# Shaping a nanobody against a LytTR family protein

The target was a LytTR family DNA-binding domain-containing protein from Lactiplantibacillus pentosus, possibly just one domain of it.

Target sequence: MLYIDQFQTAHPTIIPLKTSEQLMMVKTADIIMADVQQGQLLVYTTAHLIQSKEPLSHLRQRLANLDFVQVSKHAFLNLNHLLSLSDSFSGNMTAVLTNQIKTEVSRKYVKTLMKSLGI

Starting nanobody (VHH): EVQLVESGGGLVQPGGSLRLSCAASGGTISTSIMGWFRQAPGKEREFVAAIDLSDGDTAYADSVKGRFTISADNSKNTAYLQMNSLKPEDTAVYYCAKQNSSLRLDWGQGTLVTVSS

Predicted starting complex, target first:
Amino acid sequence: MLYIDQFQTAHPTIIPLKTSEQLMMVKTADIIMADVQQGQLLVYTTAHLIQSKEPLSHLRQRLANLDFVQVSKHAFLNLNHLLSLSDSFSGNMTAVLTNQIKTEVSRKYVKTLMKSLGI
Amino acid sequence: EVQLVESGGGLVQPGGSLRLSCAASGGTISTSIMGWFRQAPGKEREFVAAIDLSDGDTAYADSVKGRFTISADNSKNTAYLQMNSLKPEDTAVYYCAKQNSSLRLDWGQGTLVTVSS
Repeated sequence: MLYIDQFQTAHPTIIPLKTSEQLMMVKTADIIMADVQQGQLLVYTTAHLIQSKEPLSHLRQRLANLDFVQVSKHAFLNLNHLLSLSDSFSGNMTAVLTNQIKTEVSRKYVKTLMKSLGI
Repeated sequence: EVQLVESGGGLVQPGGSLRLSCAASGGTISTSIMGWFRQAPGKEREFVAAIDLSDGDTAYADSVKGRFTISADNSKNTAYLQMNSLKPEDTAVYYCAKQNSSLRLDWGQGTLVTVSS
């Protein structure tokens, strides 16, 4: 029965995030994107901006969910929060997400993002 | 502030079961995320399980999946952790946590679980 073994129905719906001051629990569906700025991981949720202590790659691995797609060396986004894509200069794209959040999709990652969208 | 009181800890043999309770007062748990964490001596506090009472979603640490079940009863303002097939590695102080509106966690005092022959 390959269909049951291949489904990611057990991926986490709630994860702990560690900040400099405390532990938090976050619904994975509420995560819009994560971005490294000035050496700090910023996790954008529908209600809050959380400064997490872990590396971007570690967070993405813990999510273990195909809905989270890397869009640059320093960011991934949640496809369920993607509202639009538009061309930018030099082959990059601009992603507009929930809560008017914007992030650049580096040209190196555009093809991967389009495949995740089924385009 | 919400006060959380854990109970149900104790000494149990490997393979045994315990049910932990986390009674809340001074605020409701309804629509909250409730969680269980544990801390073994000399180790960092680690995530065990969580439940979102707004939709019933649950999450578990890999080390406890299939053995532990988180649940809650809104009418009793209480969360539970059913622990089955206990192993010596499960020995720890277990802490209940409730997420508040600022995403901070309110913590209980902890209850000790010892799994030993």

The site lay mainly on strands, where the target's hydrophobic I14, P16, L23, M24 and M25 sat alongside K18, K27 and H48. The nanobody covered it with all three CDR loops and part of its framework. All structures and effects on binding here were a prediction model's estimates, and none was measured.

Numbering is sequential along each chain, not an antibody scheme. Mutations always belong to the nanobody, and each design was compared with the working design, the best one so far.

## 1. S102A/L103F

S102A/L103F was predicted to be tolerated, without gain, and was not kept. In CDR3, S102 had only grazed the target's M24 and H48, and alanine made no consistent contact. F103 retained leucine's packing against those residues and added target A47, suggesting room for a larger hydrophobic group.

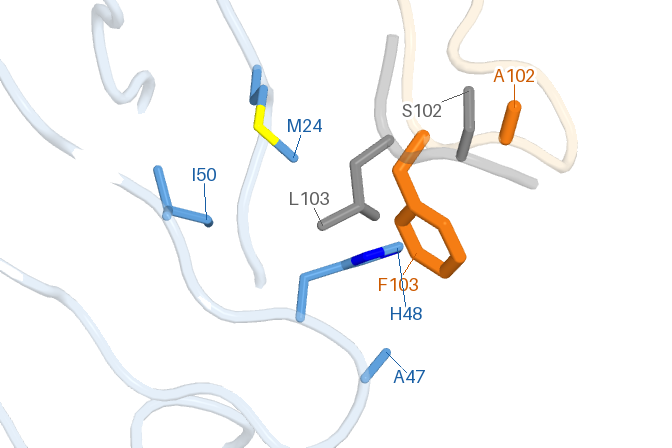
S102A/L103F near target M24, A47, H48 and I50, with old side chains gray, new ones orange and target residues blue. Here and below, any dashes link polar atoms that lie close in one sampled model; the text counts only contacts that most of the models share.

## 2. I33A/Q99E

I33A/Q99E ranked far worse, with no reliable binding position. I33 in CDR1 had rested against target I14, M25 and K27, while Q99 in CDR3 hydrogen-bonded to the M25 backbone. Alanine offers less surface and glutamate lacks glutamine's hydrogen-bond donor, so either change could have been responsible.

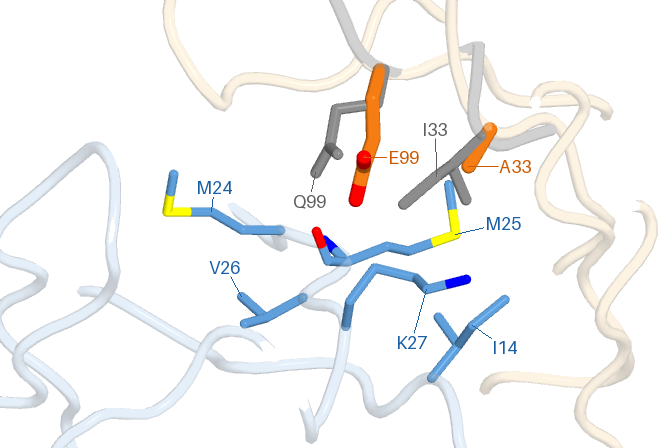
I33A/Q99E laid onto the earlier design's pose, near target I14, M25 and K27.

## 3. D57I/A59L

D57I/A59L was expected to hurt badly, and its placement was uncertain. In CDR2, D57 had formed a salt bridge with target K27, and A59 had lain against target I14. Lost charge or crowding by leucine might explain the result, but the pair could not separate them.

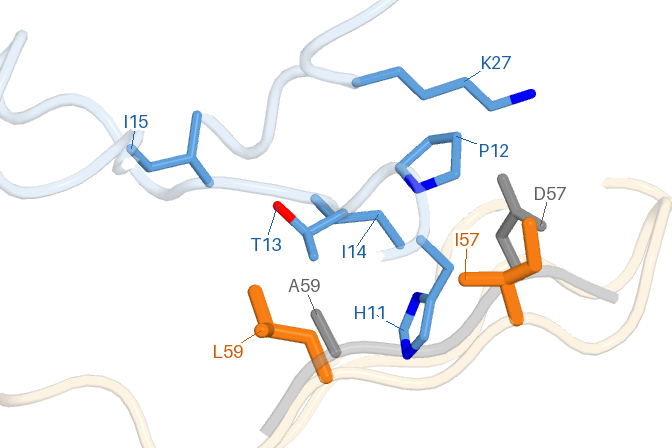
D57I/A59L near target T13, I14 and K27.

## 4. T58G

T58G left predicted affinity about level and was not adopted. This CDR2 position hydrogen-bonded to target T13 through its backbone, which glycine also did, so the side chain appeared dispensable. Elsewhere, the nanobody's R45 reached target L23 and its I51 reached target L2 and Y3, without net benefit.

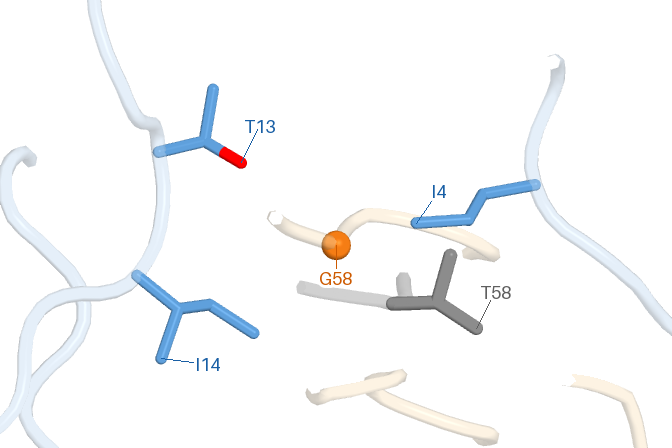
T58G near target I4, T13 and I14.

## 5. A50L/D52L/S101N

With A50L/D52L/S101N, predicted affinity fell steeply and no convincing complex emerged. In CDR2, A50 had sat against target I14 and D52 had paired with target K27; S101 in CDR3 only brushed target H48. Added bulk at 50 and lost charge at 52 were both plausible causes.

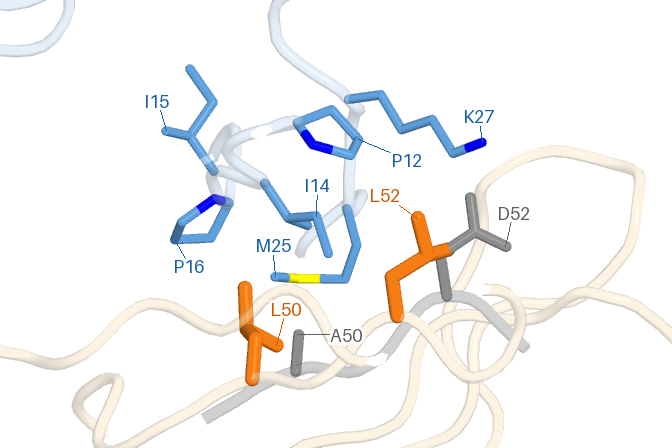
A50L and D52L near target I14, P16, M25 and K27.

## 6. D52N/S101D/L105G

D52N/S101D/L105G was predicted to be highly damaging and could not be placed reliably. Asparagine removed the charge facing target K27, and aspartate added one near target H48. Glycine stripped away the CDR3 side chain that had covered target L23, M24 and M25. Their separate costs remained unknown.

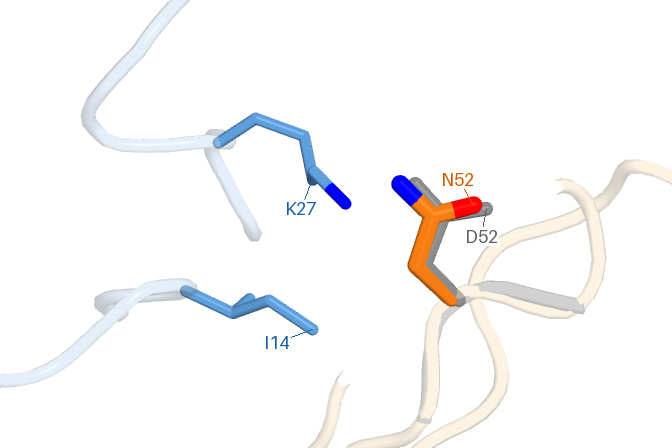
D52N laid onto the earlier design's pose, near target I14 and K27.

## 7. L53A/R104N

L53A/R104N was predicted to boost binding and became the working design. Position 53 in CDR2 had no lasting target contact before or after. In CDR3, R104 had leaned against target Q22, whereas N104 also hydrogen-bonded to it. That pairing of amides may have helped, although neither mutation was tested alone.

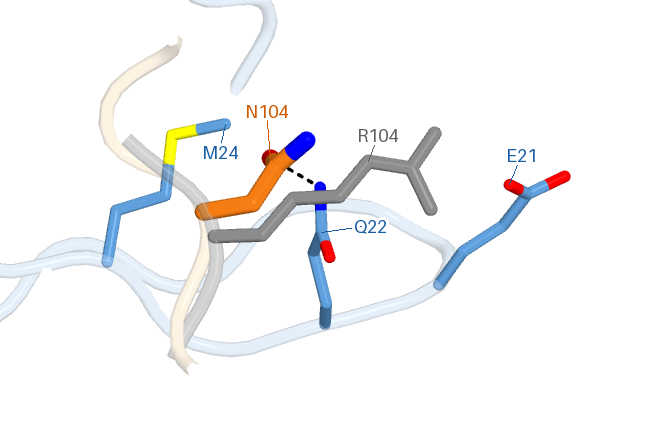
R104N near target E21, Q22 and M24.

## 8. I51F/T58S/N100D

I51F/T58S/N100D ranked better, and all three mutations were carried forward. Position 51 in CDR2 still only skimmed target I14, S58 preserved the backbone hydrogen bond to target T13, and position 100 in CDR3 still made no consistent contact. The contacts did not explain the gain.

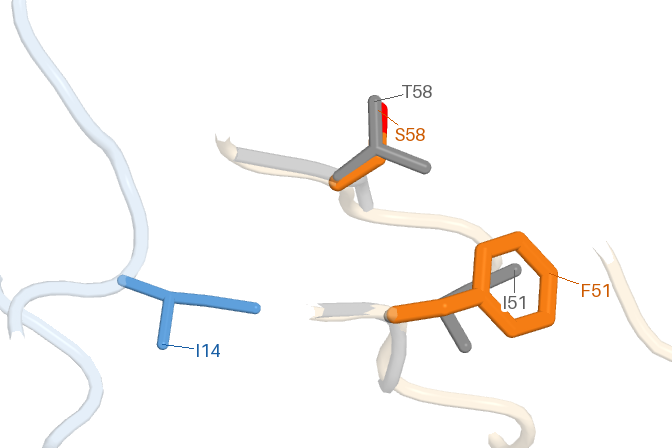
I51F and T58S near target I14.

## 9. G35S/S102N/N104E

G35S/S102N/N104E was predicted to diminish binding sharply. Position 35 in CDR1 remained marginal to target M25, N102 lost serine's faint contact with target H48, and E104 lost the hydrogen bond to target Q22.

Although framework F47 gained contact with target M25, S101 lost its backbone hydrogen bond to target H48, and L103 left target I50. This suggested that CDR3 had shifted.

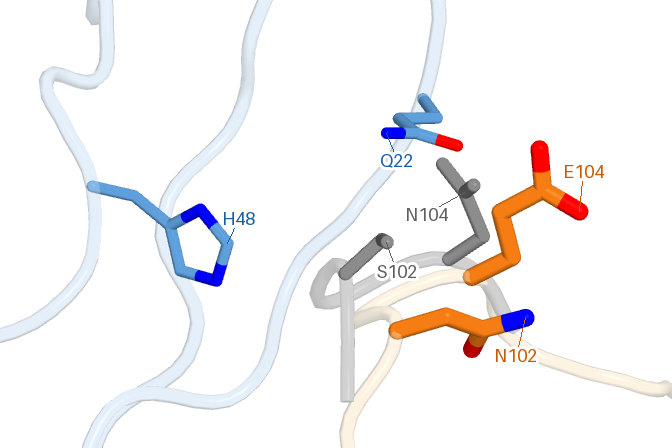
S102N and N104E near target Q22 and H48.

## 10. D52F/D57S/L103Y

D52F/D57S/L103Y ranked much worse, and its binding position was unresolved. D52 and D57 had both paired with target K27, which neither replacement could do by charge. L103 had nestled against target M24, H48 and I50. Phenylalanine had been tolerated there, so lost charge seemed the likelier problem, though tyrosine's hydroxyl could have contributed.

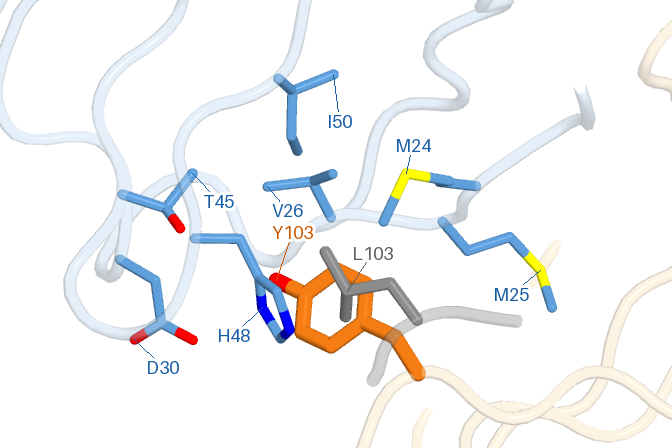
L103Y near target M24, H48 and I50.

## 11. F51R/S102L

Predicted affinity dropped substantially with F51R/S102L. Arginine, like phenylalanine, hardly met target I14, and L102 lost serine's slight contact with target H48. The nanobody's I33 also left target K27, and L103 left target I50. The damage may therefore have been indirect, through altered loop shape.

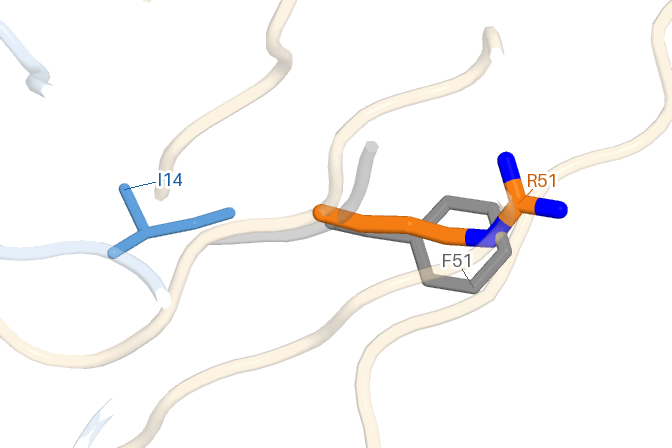
F51R near target I14.

## 12. M34L/D55Y/D57G

M34L/D55Y/D57G was expected to hurt severely and yielded no dependable complex. M34 in CDR1 had only brushed target M25, but D55 and D57 in CDR2 had formed salt bridges with target K27. Removing both charges was a plausible cause, as was extra flexibility from glycine.

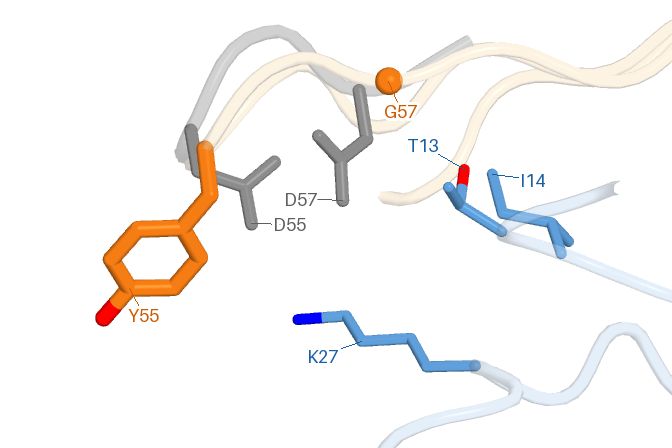
D55Y and D57G near target T13, I14 and K27.

## 13. D57L

D57L was predicted to be advantageous and joined the working design. Aspartate had touched target T13 and paired with target K27. Leucine gave up that salt bridge and settled against target P12, T13 and I14.

Hydrophobic packing apparently outweighed the lost charge, perhaps because D52 and D55 remained available to the lysine. Losing D57's charge alone therefore seemed unlikely to explain designs 3, 10 and 12.

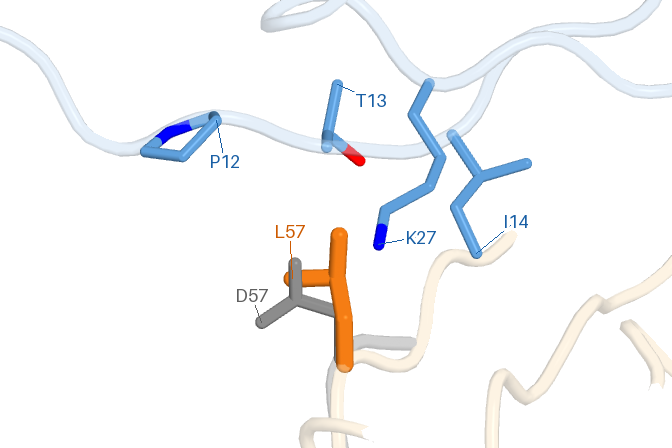
D57L near target P12, T13, I14 and K27.

## 14. S102Y

S102Y ranked worse. Tyrosine reached target H48 no better than serine had, and the nanobody's L105 lost contact with target M24. Together with the asparagine and leucine variants, this suggested that larger residues at 102 disturb CDR3's fit.

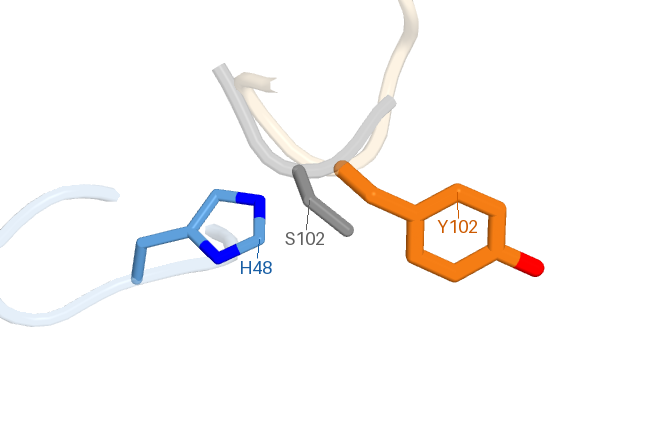
S102Y near target H48.

## 15. L57S

L57S lowered predicted affinity. Leucine's packing against target P12, T13 and I14 gave way to glancing contacts with T13, I14 and K27. The nanobody's I33 regained target I14, and S58 its backbone hydrogen bond to target T13, but these apparently could not replace the lost hydrophobic surface.

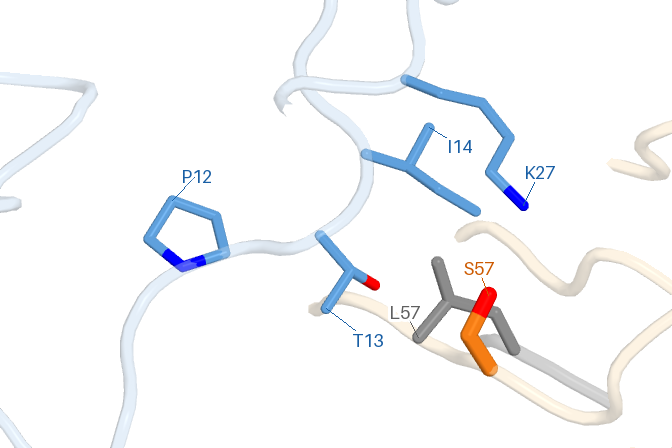
L57S near target P12, T13, I14 and K27.

## 16. L57Y

L57Y was predicted to diminish binding. Tyrosine lay against target P12 but lost leucine's contacts with T13 and I14. Size alone was evidently insufficient, and a flat ring may suit this patch less well than leucine's branched chain.

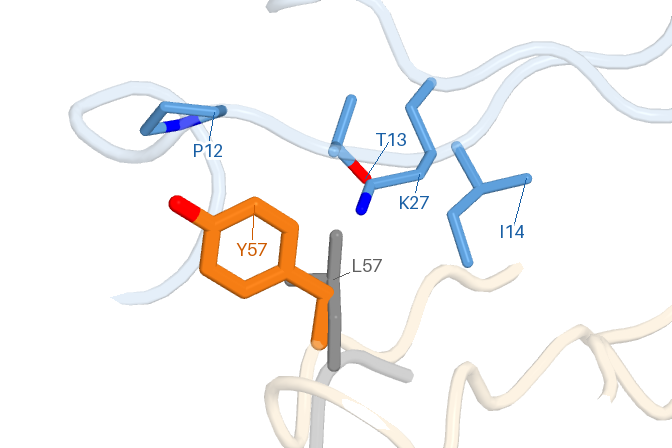
L57Y near target P12, T13, I14 and K27.

## 17. A50L/F51V/A59D

A50L/F51V/A59D was predicted to be very damaging, with no trustworthy placement. The nanobody's A50 and A59 had both fitted against target I14, which F51 only skimmed. Bulk or charge beside this hydrophobic residue may have been costly, consistent with designs 3 and 5, though neither alanine was mutated alone.

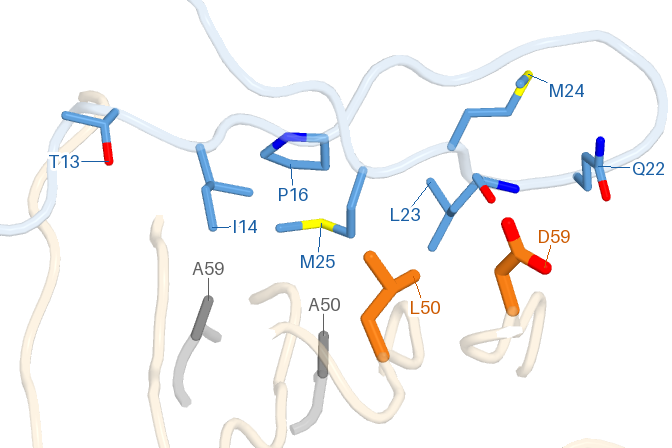
A50L and A59D near target T13, I14, P16 and M25.

## 18. L57F/S58N

Predicted affinity fell sharply with L57F/S58N. F57 met target P12, I14 and K27 but lost leucine's contact with T13. S58 had grazed target T13, and N58 only grazed P12 through I14, while the nanobody's I33 regained I14. These contacts did not readily explain so large a loss, and neither mutation could be singled out.

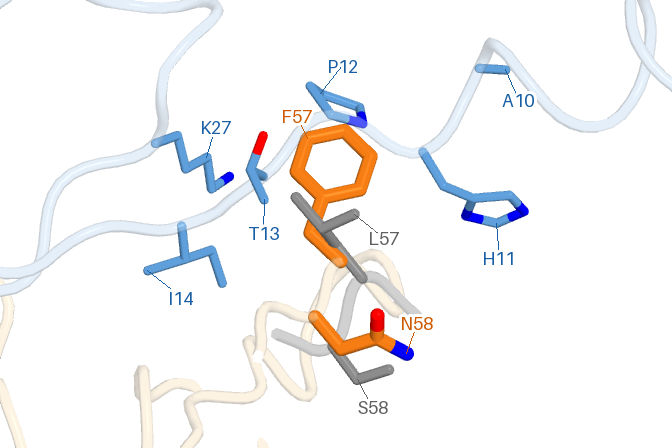
L57F/S58N near target P12, T13, I14 and K27.

## 19. L105M

L105M was predicted to be tolerated but ranked about the same, so leucine stayed. Methionine preserved the packing against target L23 and M24 and extended it to M25, while L103 gained a backbone hydrogen bond to target Q22. Either hydrophobic side chain seemed adequate.

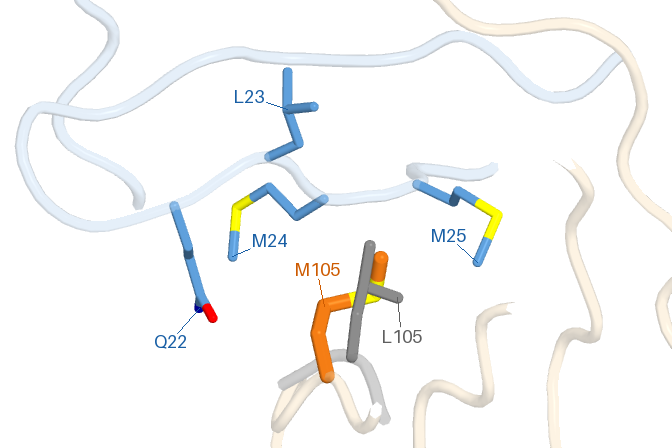
L105M near target Q22, L23, M24 and M25.

## What the predictions favored

The best overall was design 13, carrying I51F/L53A/D57L/T58S/N100D/R104N. It ranked far better than the start, with a confidently modelled interface.

Final nanobody: EVQLVESGGGLVQPGGSLRLSCAASGGTISTSIMGWFRQAPGKEREFVAAFDASDGLSAYADSVKGRFTISADNSKNTAYLQMNSLKPEDTAVYYCAKQDSSLNLDWGQGTLVTVSS

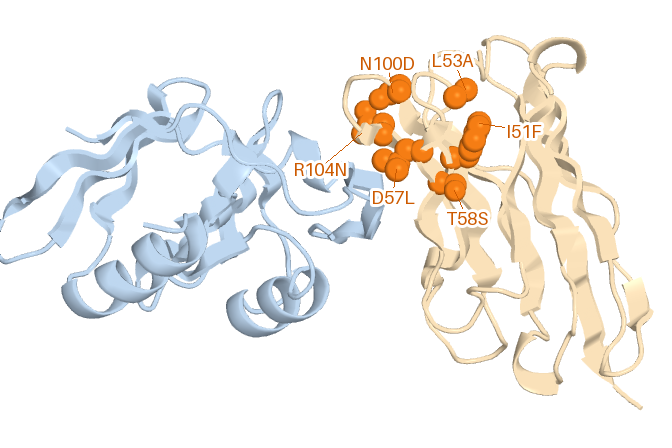
The final complex, with the target pale blue, the nanobody pale orange and side chains that differ from the start as orange spheres.

The predictions favored hydrophobic coverage of the target's strands. The nanobody's I33, F37, F47, L105 and W107 covered the surface formed by target P16 and L23 through M25, while L103 met target M24, H48 and I50. Phenylalanine at 103 and methionine at 105 appeared acceptable. The clearest isolated gain was leucine at 57, against target P12 through I14, where it ranked above aspartate, serine and tyrosine.

Polar contacts completed the modelled interface. The nanobody's D52 and D55 paired with target K27, and its E44 with target K18. Q99 hydrogen-bonded to the target's M25 backbone, and the S101 backbone to target H48. Asparagine at 104 came with a gain, although its bond to target Q22 was not evident in the final model.

The predictions argued against enlarging position 102 or placing aromatic rings at 57. They also favored keeping I33 and Q99, small residues at 50 and 59, and acids at 52 and 55, though that evidence came only from combined mutations.